A cysteine stands out in this site on the DUF3024 domain-containing protein from Halopseudomonas sabulinigri. It lies in the C-terminal loop, just before two phenylalanines and the final glycine. The binder is a helical miniprotein of 71 residues.

Target: MAFSEFEIKQIERAAAAFLEVRRPPAGVRHQVDLQVRINEQSIEVIELRPHHSDLSKAVESPTAKAEYVDQGQGWRVYWMPSDLEWHVYEPQPEVQSIEAFFTLVNADENACFFG

Starting binder: MSELLEYLYERFERVKEIFEKTGDPEIIEMSKDRAYRAFSQREDVFKDEGSDSDKYKEFLEAFKEFFARFL

Predicted structure:
């Protein structure tokens, strides 16, 4: 299921506001940066750094995901622990809006997204 | 200290704050696991020899030692 054009614009606005607050300082961004990826049914927050042997390549480190839940009319929240698999974020497994997702990830009160 | 190392020190200090404030063992285990992932991902970035690399290695050892307090 793909997001509508209206939904994409809402997600892009929320993501831009989140990145305005959360991106590393400008002087660090060539070594580590942050982006938001919009997939068909999910939104991922991804940390990027350059590949050490080929600076034209990026190494991706996914850190948080919101998956849209049709019947729940909300978003399921995931984090990525050391096994490099998505796990439900048990402290707050669902949020009601994409804005709430980005607020949760920005706060990172349990050091699970940006450890 | 480089700007990258300062940024990483700030993130480490935040993790320490969480460990010191929470009494919930489930949260502690989650935070420990995420921090371990961060160690694995960042160690490759700083494998070069040098003062910044040496300081990063000291930082990682301090973090591992702090982390071990909660095993």
């Amino acid at each position: 299921m793909a997001f509508s054009e209206f939904e994409i614009k809402q997600i892009e606005r929320a993501a831009a506001a989140f990145l305005e607050v959360r991106r590393p300082p400008a002087g660090v961004r060539h070594q580590v940066d942050l982006q938001v990826r919009i997939n068909e049914q999910s939104i991922e927050v991804i940390e990027l750094r350059p590949h050490h042997s080929d600076l034209s390549k990026a190494v991706e480190s996914p850190t948080a995901k919101a998956e849209y839940v049709d019947q729940g009319q909300g978003w399921r929240v995931y984090w990525m622990p050391s096994d490099l698999e998505w796990h439900v974020y048990e402290p707050q497994p669902e949020v009601q809006s994409i804005e709430a997702f980005f607020t949760l990830v920005n706060a990172d009160e349990n050091a699970c997204f940006f450890g | 200290m480089s700007e990258l190392l300062e940024y990483l020190y700030e993130r480490f200090e935040r993790v320490k704050e969480i460990f010191e404030k929470t009494g919930d063992p489930e949260i502690i285990e989650m935070s420990k696991d995420r921090a371990y992932r961060a160690f694995s991902q960042r160690e490759d970035v700083f494998k070069d020899e040098g003062s910044d690399s040496d300081k990063y290695k000291e930082f990682l050892e301090a973090f591992k030692e702090f982390f071990a307090r909660f095993l």

All structures and binding effects here are computed, and only experiments could confirm them. Each variant changes the template, meaning the best binder so far, and is compared with it.

## Val15Pro + Ile18Arg

In binder helix 1, Val15 rests on target Gly115, and Ile18 on target Glu109, Asn110 and Ala111. The variant is predicted to be harmful. Pro15 touches Ala111 instead, and Arg18 keeps only Glu109. Proline probably disturbs the helix, though either change could be responsible.

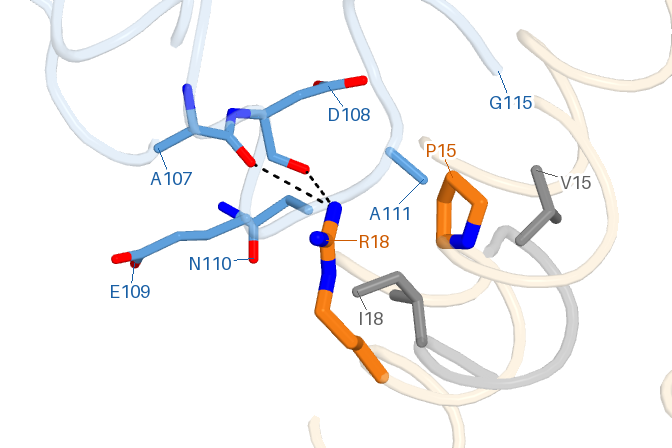
Val15Pro + Ile18Arg near target Glu109, Ala111 and Gly115, with old side chains gray, new ones orange and target residues blue. Each close-up shows one of several predicted models, with close polar atoms joined by dashes; some don't hold up in repeat predictions, and the text doesn't count them.

## Leu4Ala + Arg34Tyr

Binder Leu4 touches target Gln31, while Arg34, in helix 2, hydrogen-bonds to the backbone of target Cys112 and Phe113. Replacing both is predicted to be harmful. No reliable pose emerges, so the new contacts are unknown. Tyrosine may be unable to reproduce arginine's bonds, and alanine offers less surface than leucine.

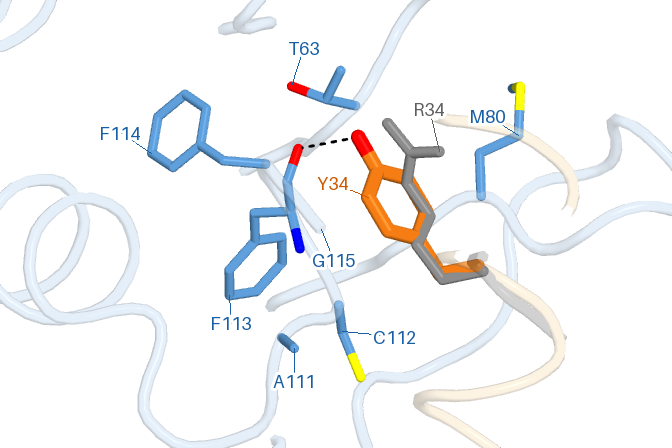
Arg34Tyr beside target Cys112, Phe113 and Phe114.

## Glu3Leu + Tyr7Phe

Early in helix 1, Glu3 lies against target Gly27 and Val28, and Tyr7 against target Pro24, Pro25 and Val32. These changes are predicted to be harmless but bring no gain, so the template stays. Leu3 retains Gly27, and Phe7 keeps the tyrosine's partners. On this nonpolar patch, the ring seems to matter more than its hydroxyl.

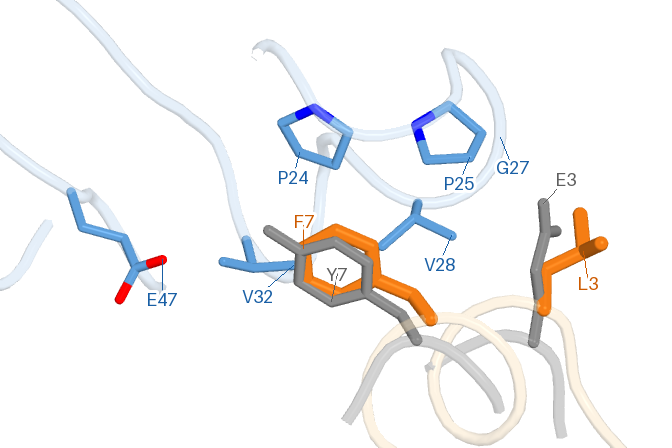
Glu3Leu + Tyr7Phe against target Pro24, Pro25, Gly27, Val28 and Val32.

## Glu3Phe + Ile27Glu

Along with Glu3, which meets target Gly27 and Val28, this variant replaces Ile27 of helix 2, which meets target Pro91 and Asn110. It is predicted to be very harmful, and the binder cannot be placed with confidence. A charge against the proline is a plausible cause, as is crowding by Phe3.

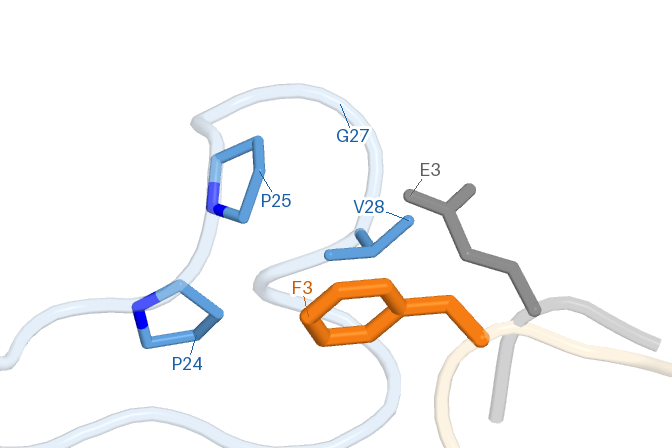
Glu3Phe near target Gly27 and Val28.

## Leu8Tyr + Ala38Val

Leu8 in helix 1 has no stable contact with the target, and Ala38 in helix 2 only grazes target Gly115. The pair is predicted to be helpful and enters the template. Tyr8 just reaches target Val32, Glu47 and Arg49, while Val38 still grazes Gly115. The longer tyrosine may begin to fill a gap, but such faint contacts explain little.

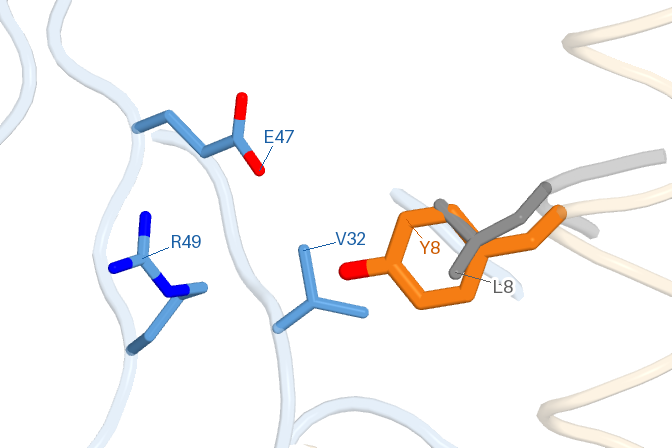
Leu8Tyr near target Val32, Glu47 and Arg49.

## Ser31Ile + Arg37Gln

In the template's helix 2, Ser31 hydrogen-bonds to the backbone of target Asn110 and touches Cys112, while Arg37 leans on target Ser82. This variant is predicted to be helpful, and both changes are carried forward. Ile31 trades the bond for packing on Asn110. Gln37 keeps Ser82 and bonds to the backbone of target Met80, so its amide may be well placed for this loop. The two contributions cannot be separated.

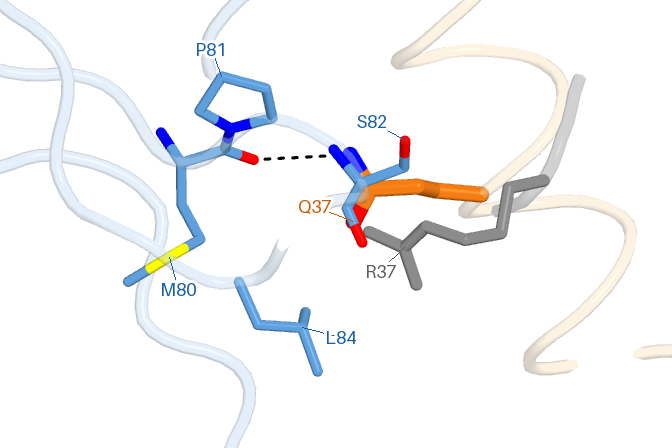
Arg37Gln beside target Met80, Pro81 and Ser82.

## Tyr7Trp + Gln37Asn

Binder Tyr7 covers target Pro24, Pro25 and Val32, and Gln37 bonds to the target's Met80 backbone. Enlarging one and shortening the other is predicted to be harmful. Trp7 keeps the same partners, whereas Asn37 touches Ser82 but loses the bond. Asparagine is probably too short, although the larger ring may also cost something.

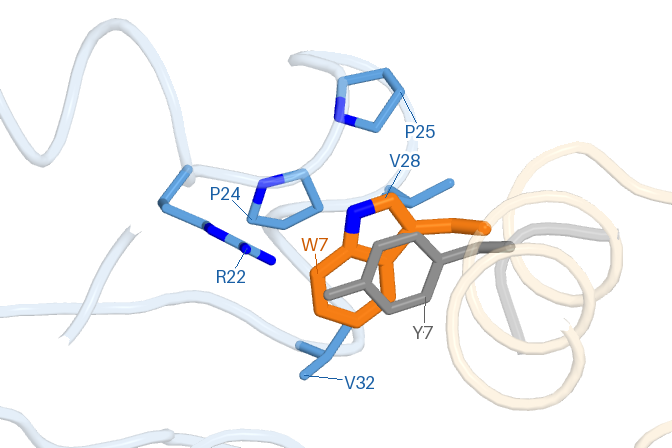
Tyr7Trp against target Pro24, Pro25 and Val32.

## Glu17Asp + Phe66Val

Neither Glu17 in helix 1 nor Phe66 in helix 3 makes lasting contact with the target. The changes are predicted to be harmless, with no advantage, and are not kept. The new side chains also stay off the interface, which likely explains the indifference.

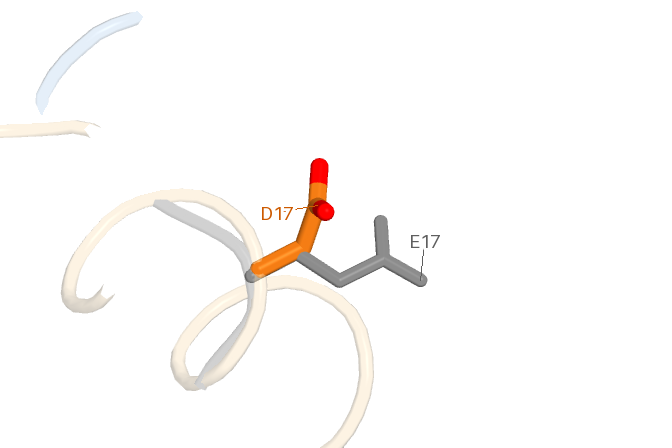
Glu17Asp, with no target residue close enough to draw.

## Arg11Gly + Arg34Leu

Arg11 in helix 1 forms a salt bridge with target Glu47 and bonds to the backbone of target Phe114. Arg34 touches target Cys112 and bonds to the Phe113 backbone. Removing both arginines is predicted to be very harmful and leaves no trustworthy pose. Neither replacement side chain can make these polar interactions, and glycine may also loosen the helix.

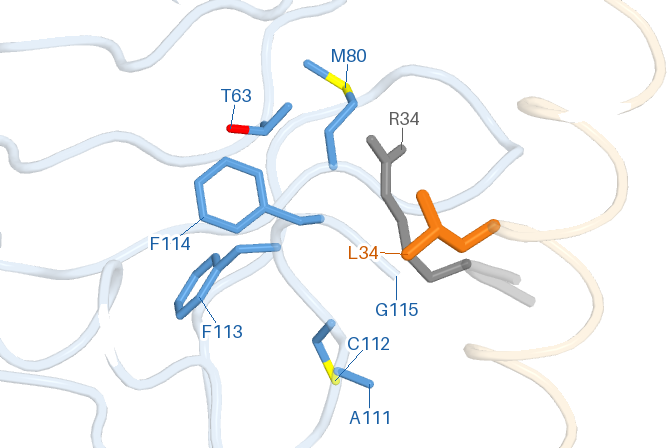
Arg34Leu, overlaid on the template's pose, near target Cys112, Phe113 and Phe114.

## Arg42Ile + Glu43Leu

In helix 2, Arg42 hydrogen-bonds to target Gln31 and lies against target Arg49, while Glu43 has no steady partner on the target. The variant is predicted to be very helpful and becomes the template. Neither new residue holds a contact with the target. Elsewhere, binder Tyr8 now bonds to target Glu47 and packs against Arg49, and binder Leu4 reaches target Val32. The benefit may be indirect: removing a positive charge beside Arg49 could let helix 1 settle more closely.

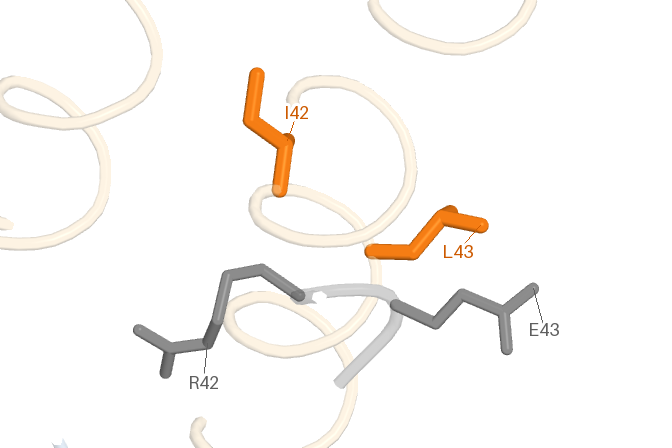
Arg42Ile + Glu43Leu, with the old binder overlaid on the new pose and no target residue close enough to draw.

## Arg34Met + Gln37Met

Binder Arg34 now bonds to the backbone of target Met80 and Cys112 and lies along the C-terminal loop. Gln37 also bonds to Met80. Methionine at both positions is predicted to be very harmful. Met34 still packs along the loop and Met37 brushes Met80, but the hydrogen bonds are gone. Packing alone apparently cannot satisfy this exposed backbone.

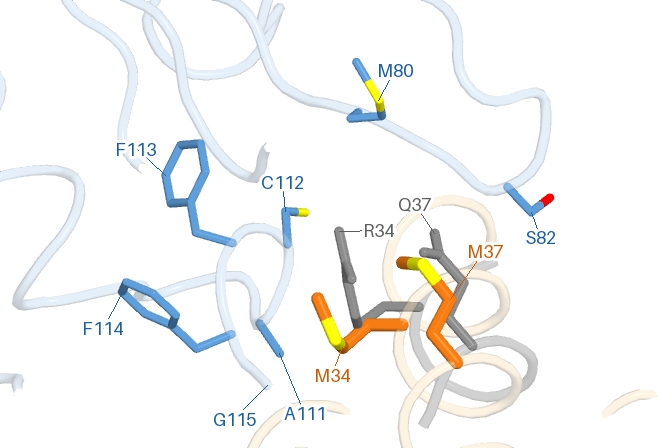
Arg34Met + Gln37Met near target Met80, Ser82 and Ala111 through Gly115.

## Ile18Lys + Gln41Leu

Ile18 sits on target Asn110 and Ala111, and Gln41 in helix 2 hydrogen-bonds to target Glu47. Together the changes are predicted to be harmful. Lys18 touches target Glu109 and Ala111, and Leu41 lies against target Arg49. Both Gln41's bond to Glu47 and that of binder Tyr8 disappear, suggesting that leucine disrupts a polar network.

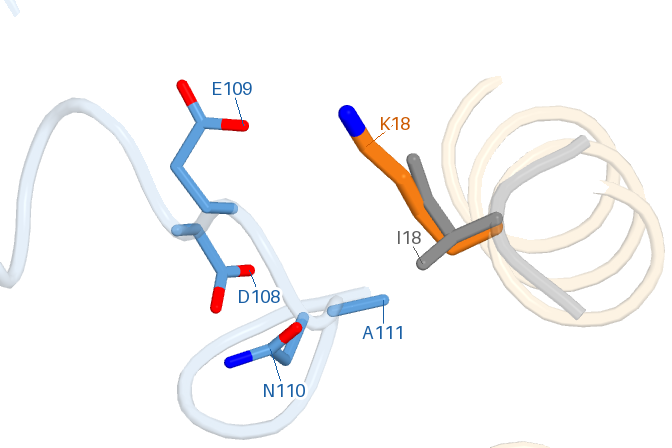
Ile18Lys beside target Glu109, Asn110 and Ala111.

## Ile18Lys + Tyr36Met

Ile18, on target Asn110 and Ala111, is now changed alongside Tyr36, a helix 2 residue with no regular target contact. This combination is predicted to be harmless, and the template is unchanged. Lys18 bonds to the backbone of target Glu109, and Met36 stays clear. Lysine thus seems tolerated, which points to Gln41Leu as the likelier problem in the previous variant.

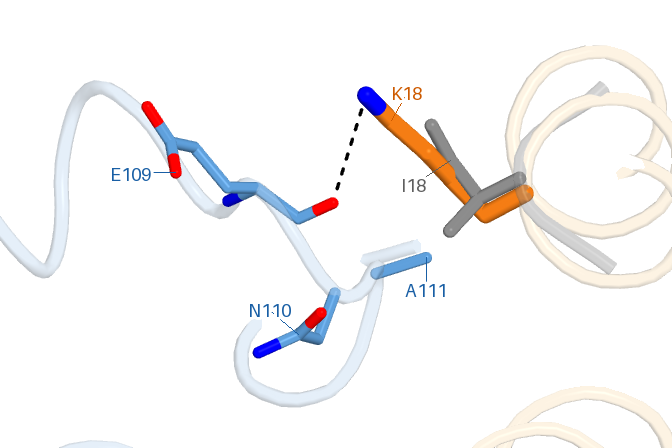
Ile18Lys next to target Glu109, Asn110 and Ala111.

## Met30Ile + Ile31Leu

Met30 in helix 2 nestles among target Trp79, Tyr89, Pro91 and Cys112, while Ile31 barely reaches target Asn110. The predicted effect is very harmful. Ile30 keeps Trp79 and Cys112 but loses Tyr89 and Pro91, and Leu31 remains marginal. Short, branched isoleucine probably cannot fill the hydrophobic pocket as flexible methionine does.

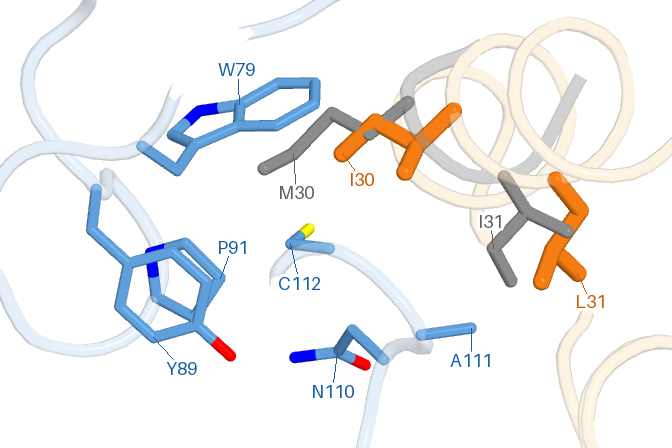
Met30Ile + Ile31Leu near target Trp79, Tyr89, Pro91, Asn110 and Cys112.

## Glu3Ser + Tyr7Gln

Binder Glu3 contacts target Gly27 and Val28, and Tyr7 contacts target Pro24 and Val32. The variant is predicted to be very harmful. Both replacements only skim the patch, and binder Tyr8 loses target Glu47 and Arg49. Since the variant with Phe7 was tolerated, loss of the ring is a likely cause, though the small Ser3 may contribute.

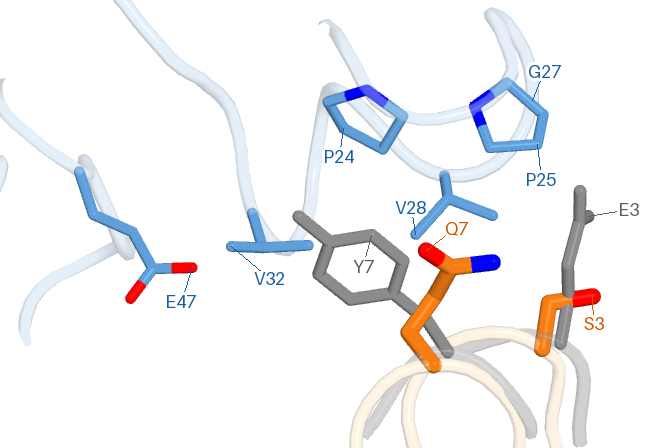
Glu3Ser + Tyr7Gln near target Pro24, Pro25, Val28 and Val32.

## Leu4Ala + Glu26Leu

Leu4 packs against target Val28, Gln31 and Val32. Glu26 in helix 2 touches target Glu90, a like charge. Changing both is predicted to be harmful. Ala4 hardly reaches Val28 and Gln31, while Leu26 stays on Glu90. Lost packing at position 4 seems to outweigh any relief from repulsion.

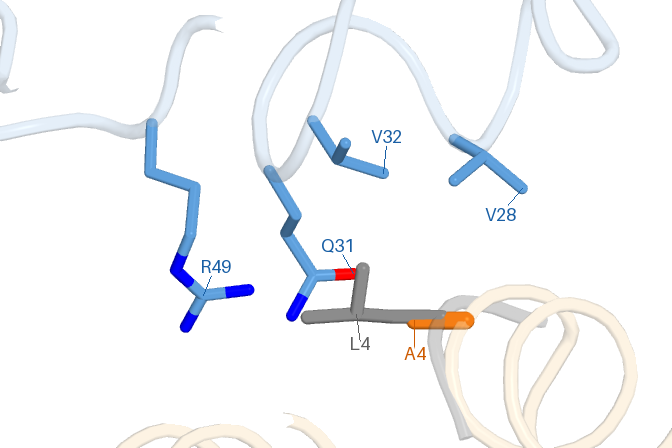
Leu4Ala near target Val28, Gln31 and Val32.

## Tyr8Trp + Arg34Gln

Binder Tyr8 bonds to target Glu47 and packs against Arg49, while Arg34 bonds to the backbone of target Met80 and Cys112. This pair is predicted to be very harmful. Trp8 touches target Val32 instead, and Gln34 rests on target Ala111 and Phe114 without the bonds. Tryptophan lacks the hydroxyl and glutamine lacks arginine's reach and charge, so both may contribute.

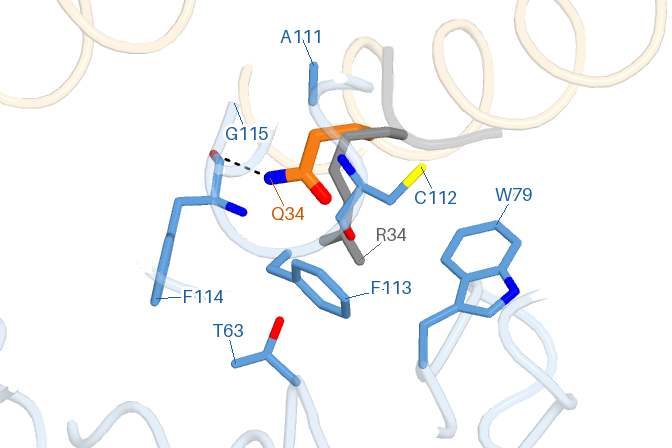
Arg34Gln near target Ala111, Cys112 and Phe114.

## The resulting binder

The best design carries Leu8Tyr + Ser31Ile + Arg37Gln + Ala38Val + Arg42Ile + Glu43Leu. It is predicted to be far better than the starting binder, with a confidently modelled interface.

Final binder: MSELLEYYYERFERVKEIFEKTGDPEIIEMIKDRAYQVFSQILDVFKDEGSDSDKYKEFLEAFKEFFARFL

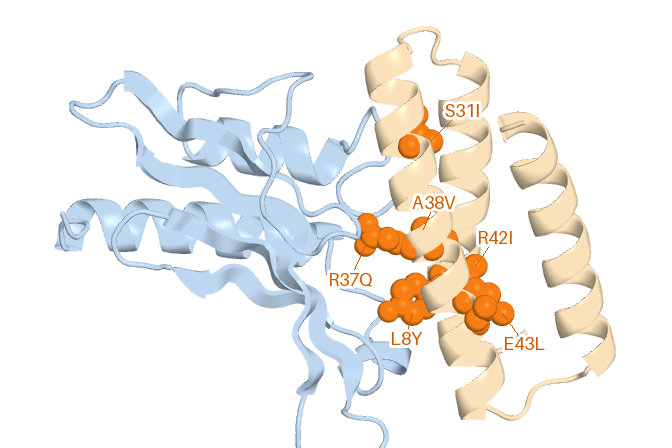
The final complex, with the target pale blue, the binder pale orange and side chains that differ from the start shown as orange spheres.

## What the target asks for

Because changes came in pairs, preferences at single positions are inferences. The predictions favor hydrogen-bonding side chains against the target's exposed backbone: arginine at binder position 34 for Met80 and Cys112, and glutamine at 37 for Met80. Every variant replacing Arg34 fares worse. Binder Arg14 and Asp33, never changed, bond to target Asp108 and Ser82 respectively. Around target Glu47, the favored set is binder Tyr8, Arg11 and Gln41, with an uncharged residue at 42.

The nonpolar patches appear to need well-fitted side chains. Binder Met30 suits the pocket at target Trp79, Tyr89 and Pro91, with Ile27 alongside. Leucine at 4 and tyrosine or phenylalanine at 7 suit the patch from target Pro24 to Val32. Binder positions 17, 36 and 66 tolerate the changes tried, as do leucine at 3 and lysine at 18.

The predictions argue against proline or glycine within helix 1, a negative charge at 27, shorter side chains at 4, 30 or 37, tryptophan at 7 or 8, and nonpolar replacements for the residues that bond to Glu47 or the backbone of Met80 and Cys112.